# Fitting a nanobody around a phenylalanine

A phenylalanine sits on a helix of our target, a DUF3795 domain-containing protein from Lentisphaerota, and the starting nanobody gathers loop and framework side chains around its ring. All structures and binding effects here are computed estimates that await experimental confirmation.

Target: MPINISPCGLVCSRCDAYRATQENSAEKLELVAADWRKRYHCDEIRAESIACDGCMTEGGRKCHHCEYSCPIRPCAISKGVKLCSECAEYPCAKLKEFYSFAPERSEAMKKMLDAIAEVEKKMHSAF

Starting nanobody: QVQLQESGGGLVQAGGSLRLSCAASGNPYHLLPLGWYRQAPGKEREFVAAIERGGTTNYADSVKGRFTISRDNAKNTVYLQMNSLKPEDTAVYYCASYGGGYWGQGTQVTVSS

The two are predicted to dock like this:
């Protein structure tokens, strides 16, 4: 499965909902929904509410949270970047606020973007 | 859409306590972390505390040990218990959803010496 990274640094290709969706497995997606109902204490989670083709895939399905609540995806689209690490303002206040709500879960996302930004900086300075 | 309504603000003397409430409504946003920001006049809005639906919390250093955030998932309500209040805690307190995507209108907290 190809690596797919969202603008905020989430590795979509390792997300259970994304993987179940890409495998076209209704059974696996329901297992993910059941696990997430328990894990997140939310009886309203259903397979159709978490189906995901990647948040930056044009015309694709998106988890309800990503579709209706995420502030990062709309910002990335408006700025024409695929990753926040490509934005001239990185790391910005909006992204820091996004990470502050769940810092343990966001640590890996920030590390991923920081690593990508460091590589880009080195490539730029080689000119 | 998500709607957030704060309540519980007011005037309190230094050393006192207040409890803020934030009622969240709107389908299908029950997965969202909810939290509190505050803004004093002439200052930038600053993070105070957040709580995930599963109970994991995060606090700004300036309020650790004095403020406690909690969540009632059945009511979709988040609470901020503020103890040992100081004049520098005076601000408008805003309830916010994950990453600041949705905001309430704010509730004034004034701590007098």
């Amino acid at each position: 499965m190809p690596i797919n990274i969202s603008p905020c640094g989430l590795v979509c290709s390792r997300c259970d909902a994304y993987r179940a969706t890409q495998e076209n497995s209704a059974e696996k997606l329901e297992l993910v929904a059941a696990d997430w109902r328990k894990r997140y204490h939310c009886d309203e989670i259903r397979a159709e509410s978490i189906a995901c083709d990647g948040c930056m895939t044009e015309g694709g399905r998106k988890c309800h949270h990503c579709e209706y609540s995420c502030p990062i995806r709309p910002c990335a689209i408006s700025k024409g970047v695929k990753l926040c690490s490509e934005c001239a303002e990185y790391p910005c206040a909006k992204l820091k606020e996004f990470y502050s709500f769940a810092p343990e879960r966001s640590e890996a996302m920030k590390k991923m973007l920081d690593a990508i930004a460091e590589v880009e900086k080195k490539m730029h300075s080689a000119f | 859409q998500v709607q957030l309504q704060e309540s519980g603000g007011g005037l309190v003397q230094a050393g006192g306590s207040l409890r803020l409430s934030c009622a969240a409504s709107g389908n299908p946003y029950h997965l969202l972390p909810l939290g509190w920001y505050r803004q004093a006049p002439g200052k930038e809005r600053e993070f105070v505390a957040a709580i995930e639906r599963g109970g994991t919390t995060n606090y700004a250093d300036s309020v650790k040990g004095r403020f406690t955030i909690s969540r009632d998932n059945a009511k979709n309500t988040v609470y901020l218990q503020m103890n040992s209040l100081k004049p520098e805690d005076t601000a408008v307190y805003y309830c916010a959803s994950y990453g600041g995507g949705y905001w309430g209108q704010g509730t004034q907290v004034t701590v007098s010496s």

That ring is target Phe101, met by binder Pro33, Tyr37, Ala50 and Tyr98. Numbering is sequential along each chain, not an antibody scheme. Every mutation is made in the best nanobody so far, the incumbent, whose binding loops are CDR1, CDR2 and CDR3.

## Mutant 1

For predicted binding, tyrosine 98 to proline with glycine 101 to histidine is beneficial. In CDR3, proline keeps the tyrosine's contacts with target Phe98 and Phe101 but gives up His65. Histidine rests against target Ser69 and Pro71, where glycine only grazed Ser69. A stiffer loop or the added surface could explain the gain, and both mutations carry forward.

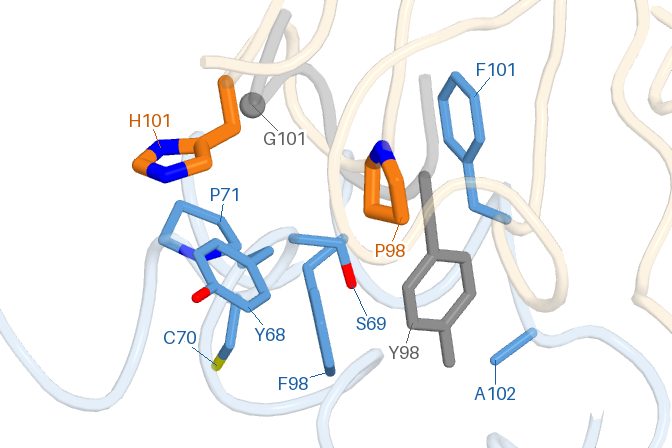
Tyrosine 98 to proline and glycine 101 to histidine (old gray, new orange), with target Ser69, Pro71, Phe98 and Phe101 in blue. Dashes in these pictures mark polar contacts in a single prediction; the text counts only contacts that most of the models share.

## Mutant 2

Leucine 34 to methionine with alanine 50 to leucine seems to hurt predicted binding badly. Binder Ala50 lay against target Phe101, which Leu34 only brushed. The mutant cannot be placed reliably, perhaps because leucine crowds the ring.

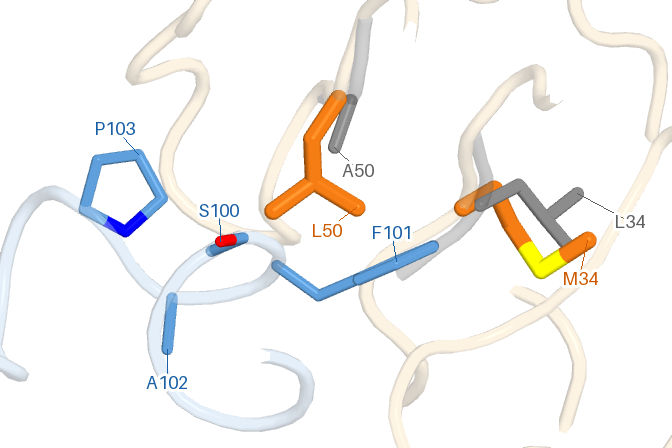
Leucine 34 to methionine and alanine 50 to leucine, overlaid on the earlier pose near target Phe101.

## Mutant 3

Versus the incumbent, histidine 30 to tryptophan with glycine 99 to isoleucine is predicted to bind far worse. The histidine skimmed target Glu44, and the glycine skimmed Glu97, Phe98 and Phe101. Both replacements add bulk, but without a trustworthy pose the cause stays open.

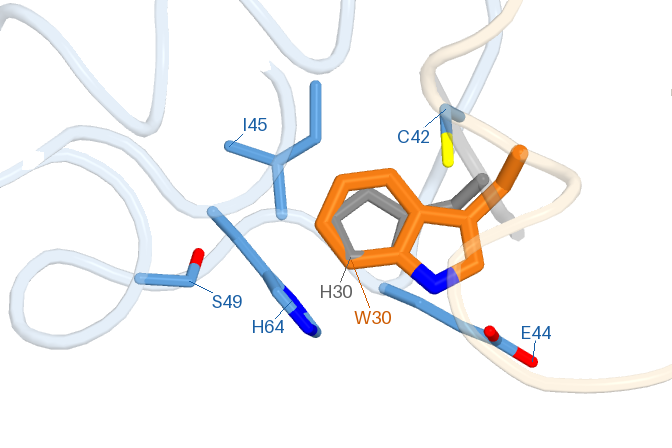
Histidine 30 to tryptophan near target Cys42, Glu44 and Ile45.

## Mutant 4

Leucine 31 to isoleucine with alanine 50 to valine gives a much looser binder in the model, with no dependable pose. The leucine touched target Tyr40 and the alanine Phe101. Both replacements branch close to the backbone, which may fit poorly here.

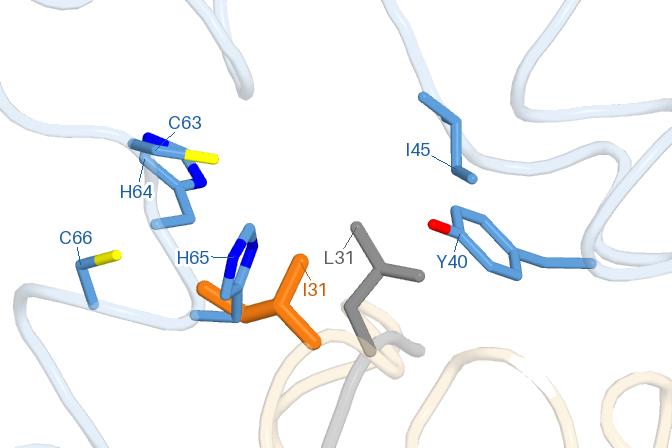
Leucine 31 to isoleucine, overlaid on the earlier pose near target Tyr40 and His65.

## Mutant 5

For predicted binding, arginine 53 to proline with glycine 99 to glutamate is strongly detrimental, leaving the pose uncertain. The arginine leaned on target Tyr40, though near the like-charged Arg105. Proline may distort CDR2, or glutamate may repel target Glu97.

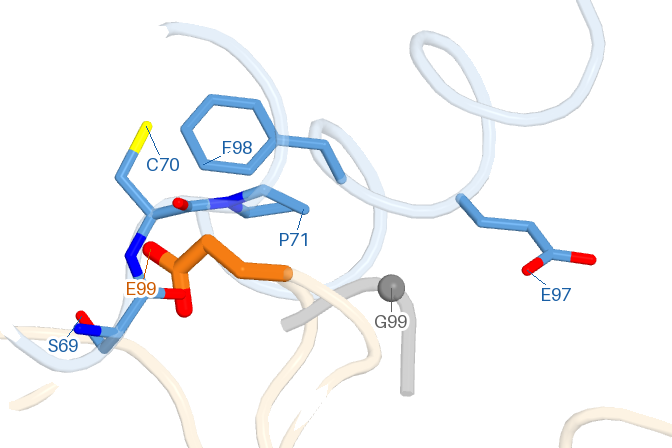
Glycine 99 to glutamate, overlaid on the earlier pose near target Glu97 and Phe98.

## Mutant 6

Glycine 54 to threonine with tyrosine 102 to leucine seems to help predicted binding. Where glycine hardly reached target Tyr40, threonine meets Arg39 and Tyr40 and hydrogen-bonds to Glu104. Binder Arg53 gains hydrogen bonds to the backbone of target Tyr40 and His41.

Leucine gives up the tyrosine's packing and hydrogen bond at target Tyr68 and finds no steady partner. That suggests CDR2 supplies the gain, though neither mutation is tested alone. Both carry forward.

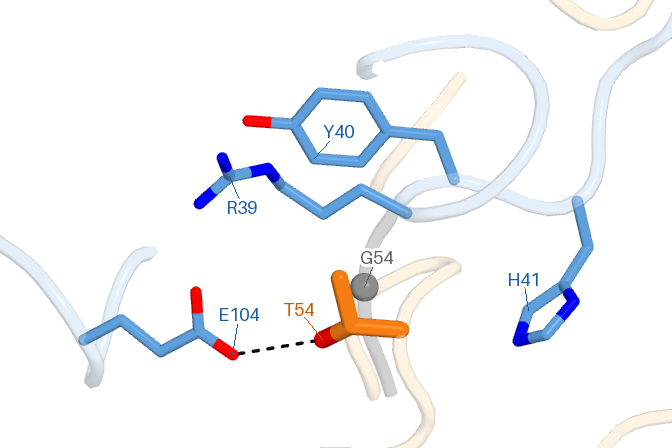
Glycine 54 to threonine near target Arg39, Tyr40 and Glu104.

## Mutant 7

Versus the incumbent, tyrosine 29 to arginine with leucine 31 to valine is predicted to bind far worse. Binder Tyr29 has by now settled among target Ile45, Ser49, Ile50, Cys63, His64 and His65, while binder Leu31 makes little contact. No reliable pose emerges, but a charged arginine plausibly suits this partly greasy pocket poorly.

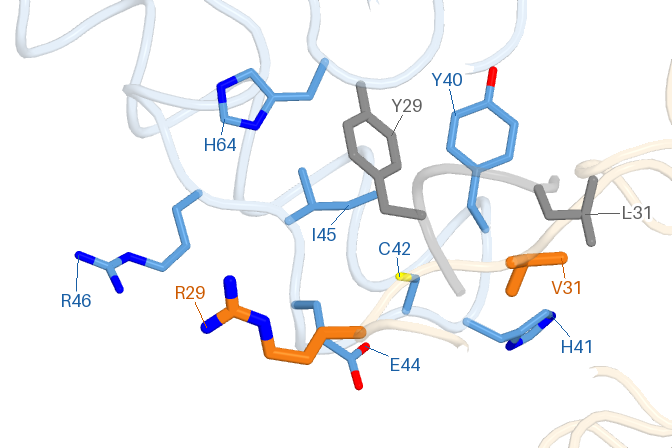
Tyrosine 29 to arginine and leucine 31 to valine, overlaid on the earlier pose near target Ile45 and His64.

## Mutant 8

Proline 33 to methionine yields a binder expected to be tighter than the incumbent, and it carries forward. Both side chains contact target Phe101, but flexible methionine may mold better to the ring. Elsewhere, binder Leu32 gains target Tyr40 and binder His101 gains target Cys70, while binder Glu52 lets go of target Ala102 through Glu104.

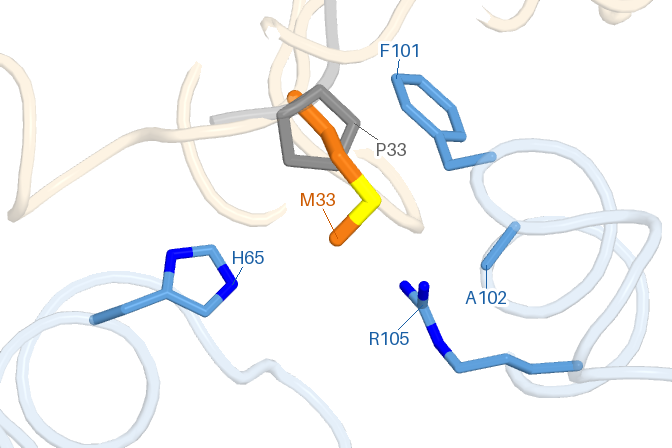
Proline 33 to methionine near target His65 and Phe101.

## Mutant 9

For predicted binding, glycine 99 to alanine is detrimental. The added methyl turns glancing contacts with target Pro71, Glu97 and Phe98 into real packing. Yet binder Arg53 loses target Tyr40, and binder Thr54 loses target Arg39. Filling space under CDR3 may lever CDR2 away.

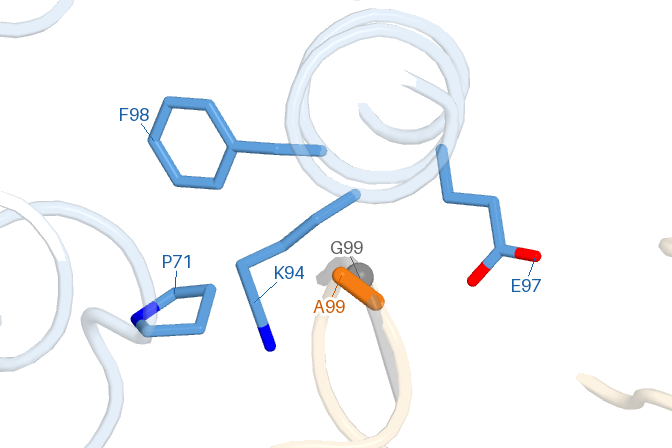
Glycine 99 to alanine near target Pro71, Glu97 and Phe98.

## Mutant 10

Proline 98 to isoleucine seems to hurt predicted binding badly. Isoleucine retains target Phe98 and Phe101 and adds Ser69, but CDR2 again loses contacts with target Arg39 and Tyr40. Proline's compact ring may seat the nanobody better than either isoleucine or the original tyrosine.

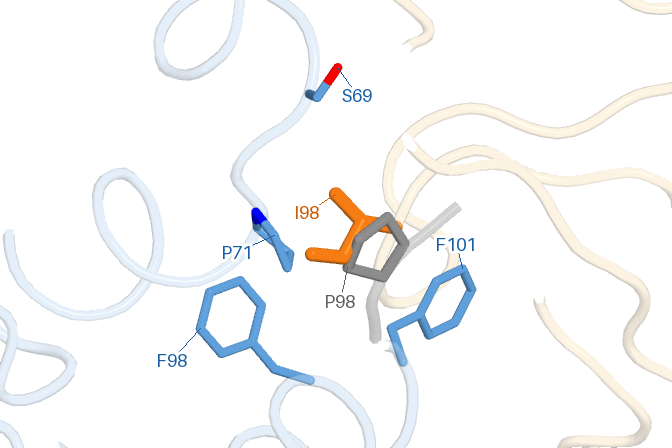
Proline 98 to isoleucine near target Ser69, Phe98 and Phe101.

## Mutant 11

Versus the incumbent, leucine 32 to proline with alanine 96 to phenylalanine is predicted to bind far worse, with no convincing pose. The leucine lay against target Tyr40 and His65, its backbone hydrogen-bonding to His65; the alanine just grazed Phe101. Proline could disturb that bond, and phenylalanine may lack room.

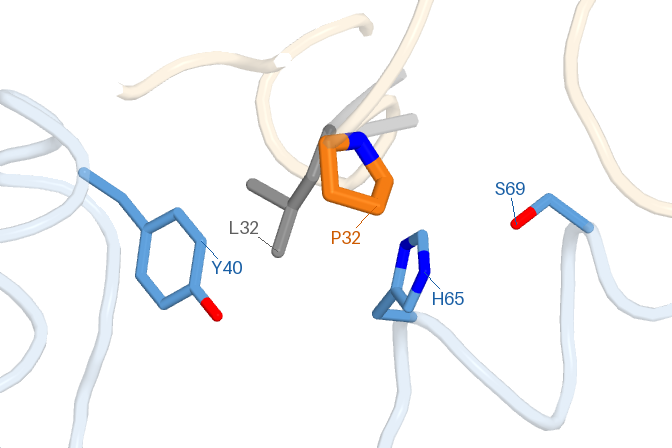
Leucine 32 to proline, overlaid on the earlier pose near target Tyr40 and His65.

## Mutant 12

Tyrosine 29 to glycine with histidine 30 to threonine gives a much looser binder in the model. Threonine preserves the histidine's contacts with target His64, Tyr68 and Ser69 and adds a backbone hydrogen bond to His65. Glycine vacates the pocket around target Ile45 and Ile50, making it the likelier culprit.

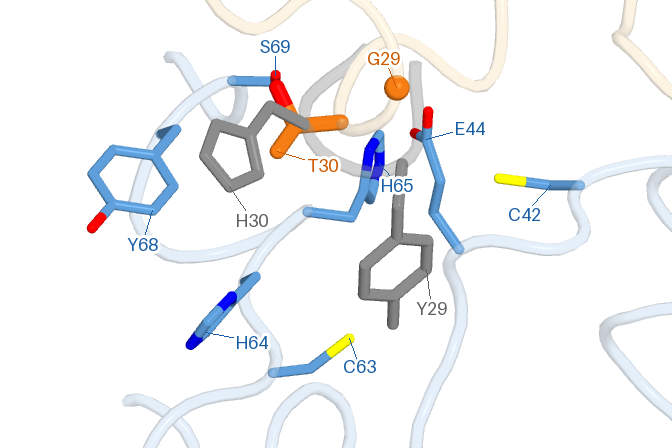
Tyrosine 29 to glycine and histidine 30 to threonine near target His64, His65 and Tyr68.

## Mutant 13

For predicted binding, leucine 31 to phenylalanine is about neutral, so the incumbent stays. Leucine brushes target His65 and Ser69, and phenylalanine brushes only His65. The larger ring apparently finds little to hold.

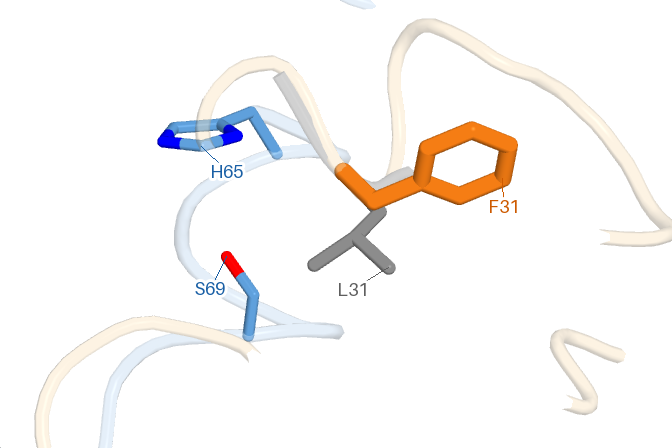
Leucine 31 to phenylalanine near target His65 and Ser69.

## Mutant 14

Threonine 54 to phenylalanine with glycine 99 to phenylalanine seems to hurt predicted binding severely, and the placement is unresolved. The threonine rested on target Arg39 and Tyr40, and the glycine sat close to Glu97 and Phe98. Since even alanine is unfavorable at binder position 99, a ring probably crowds it.

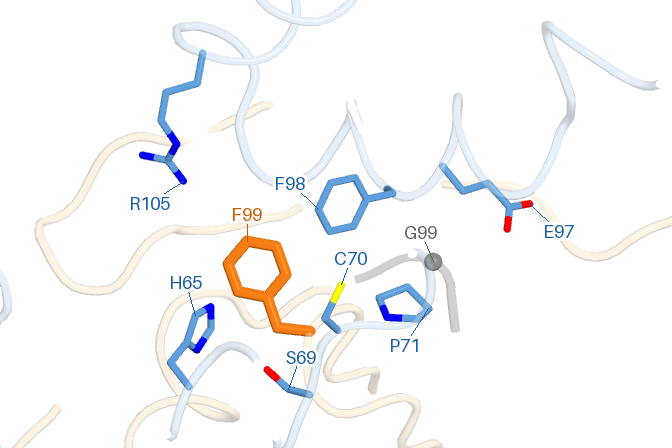
Glycine 99 to phenylalanine, overlaid on the earlier pose near target Pro71, Glu97 and Phe98.

## Mutant 15

Versus the incumbent, proline 28 to isoleucine with tyrosine 29 to aspartate is predicted to bind far worse. The proline contacted target Cys42 and Glu44, and the tyrosine filled the pocket by Ile45. The new pose is unreliable, but short, charged aspartate looks a poor substitute for an aromatic ring.

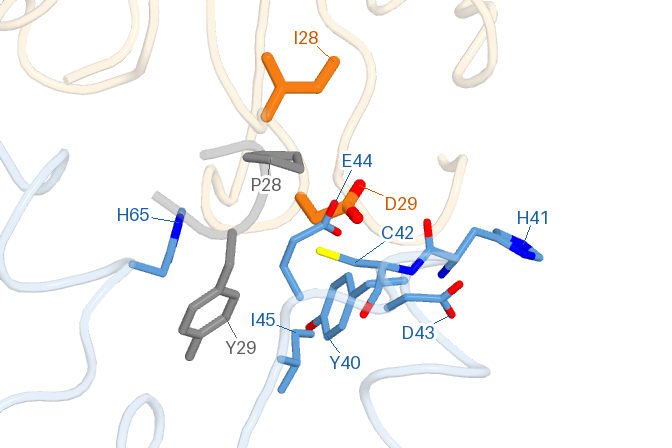
Proline 28 to isoleucine and tyrosine 29 to aspartate, overlaid on the earlier pose near target Cys42, Glu44 and Ile45.

## Mutant 16

Leucine 32 to tryptophan with threonine 54 to histidine is expected to loosen binding greatly. Tryptophan keeps target Tyr40 and His65 and adds Cys42 and Ile45, while histidine trades Arg39 for a hydrogen bond to Glu104. However, binder Tyr29 loses target Ile50, and binder His30 and His101 lose target Ser69. The bulkier residues may displace their neighbors.

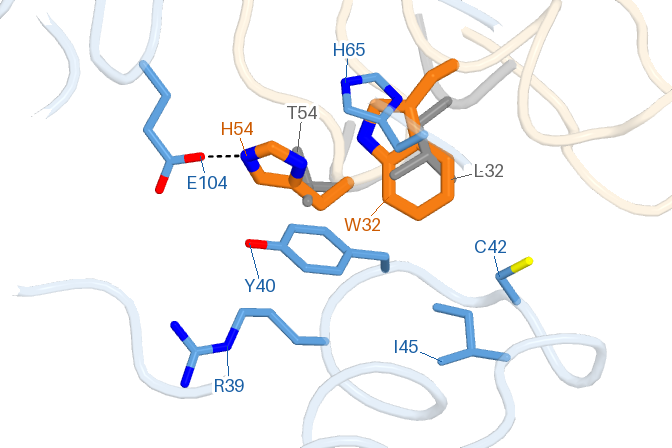
Leucine 32 to tryptophan and threonine 54 to histidine near target Tyr40, His65 and Glu104.

## Mutant 17

For predicted binding, glycine 35 to tryptophan is strongly detrimental. The glycine lies just within reach of target Phe101. No credible pose results, possibly because tryptophan takes space that ring needs.

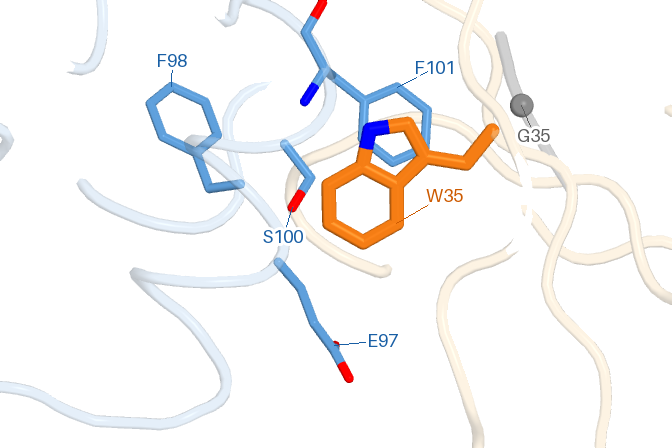
Glycine 35 to tryptophan, overlaid on the earlier pose near target Phe98 and Phe101.

## Mutant 18

Glycine 35 to aspartate seems to hurt predicted binding badly, again leaving the pose undetermined. Burying a charge beside target Phe101 and Glu97 could be costly, but the simplest reading of both substitutions is that there is little room for a side chain.

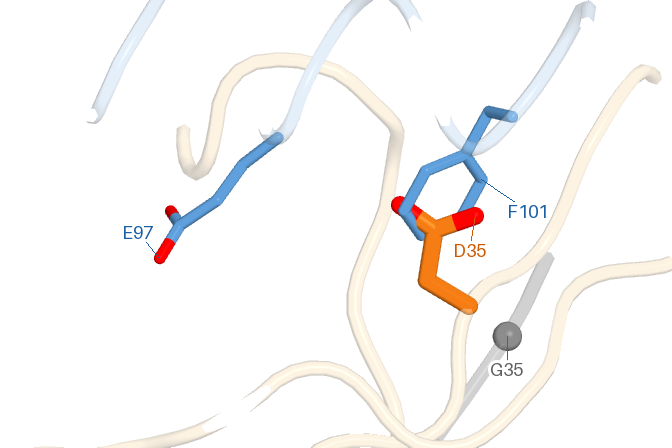
Glycine 35 to aspartate, overlaid on the earlier pose near target Glu97 and Phe101.

## Mutant 19

Versus the incumbent, glutamate 52 to tyrosine is predicted to bind far worse. The glutamate formed a salt bridge with target Arg105, which neutral tyrosine cannot replace. That loss is a plausible cause, though the mutant cannot be positioned with confidence.

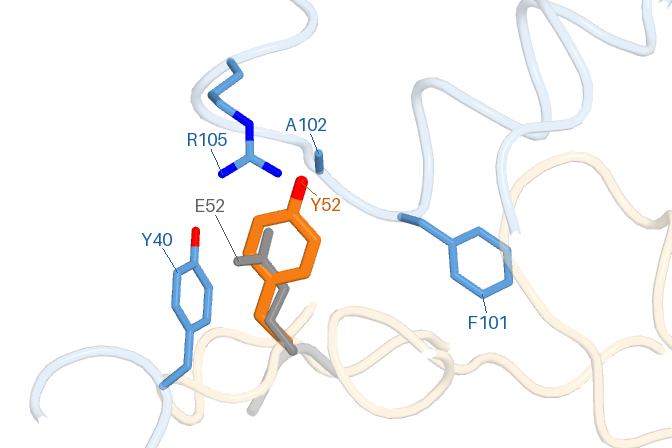
Glutamate 52 to tyrosine, overlaid on the earlier pose near target Phe101 and Arg105.

## What this target wants

The best design is mutant 8, which carries Met33, Thr54, Pro98, His101 and Leu102. It is predicted to bind far better than the start, with moderate confidence in its modelled interface.

Final nanobody: QVQLQESGGGLVQAGGSLRLSCAASGNPYHLLMLGWYRQAPGKEREFVAAIERTGTTNYADSVKGRFTISRDNAKNTVYLQMNSLKPEDTAVYYCASPGGHLWGQGTQVTVSS

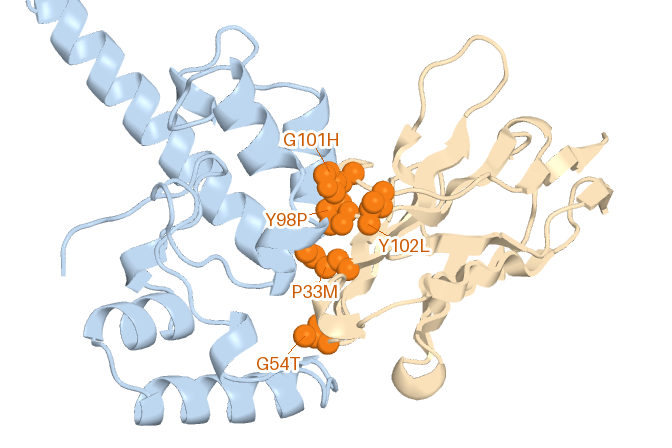
The final complex, target pale blue and binder pale orange, with side chains changed from the start as orange spheres.

The predictions favor a snug hydrophobic collar around target Phe101, built from binder Met33, Tyr37, Phe47, Ala50 and Pro98. In CDR1, they favor aromatic Tyr29 in the pocket by target Ile45 and Ile50, and medium-sized Leu32 against target Tyr40 and His65.

Around that core, they favor polar side chains: binder Arg53 and Thr54 along target Arg39 to Cys42, binder His101 by target Pro71, and salt bridges from binder Glu52 and Arg45 to target Arg105 and Glu97, respectively.

They argue against replacing binder Gly35 or Gly99 or removing the Glu52 salt bridge and, from paired mutations only, against enlarging Ala50 or losing Tyr29. A bigger side chain can gain contacts locally and still weaken predicted binding, so check what the other loops give up.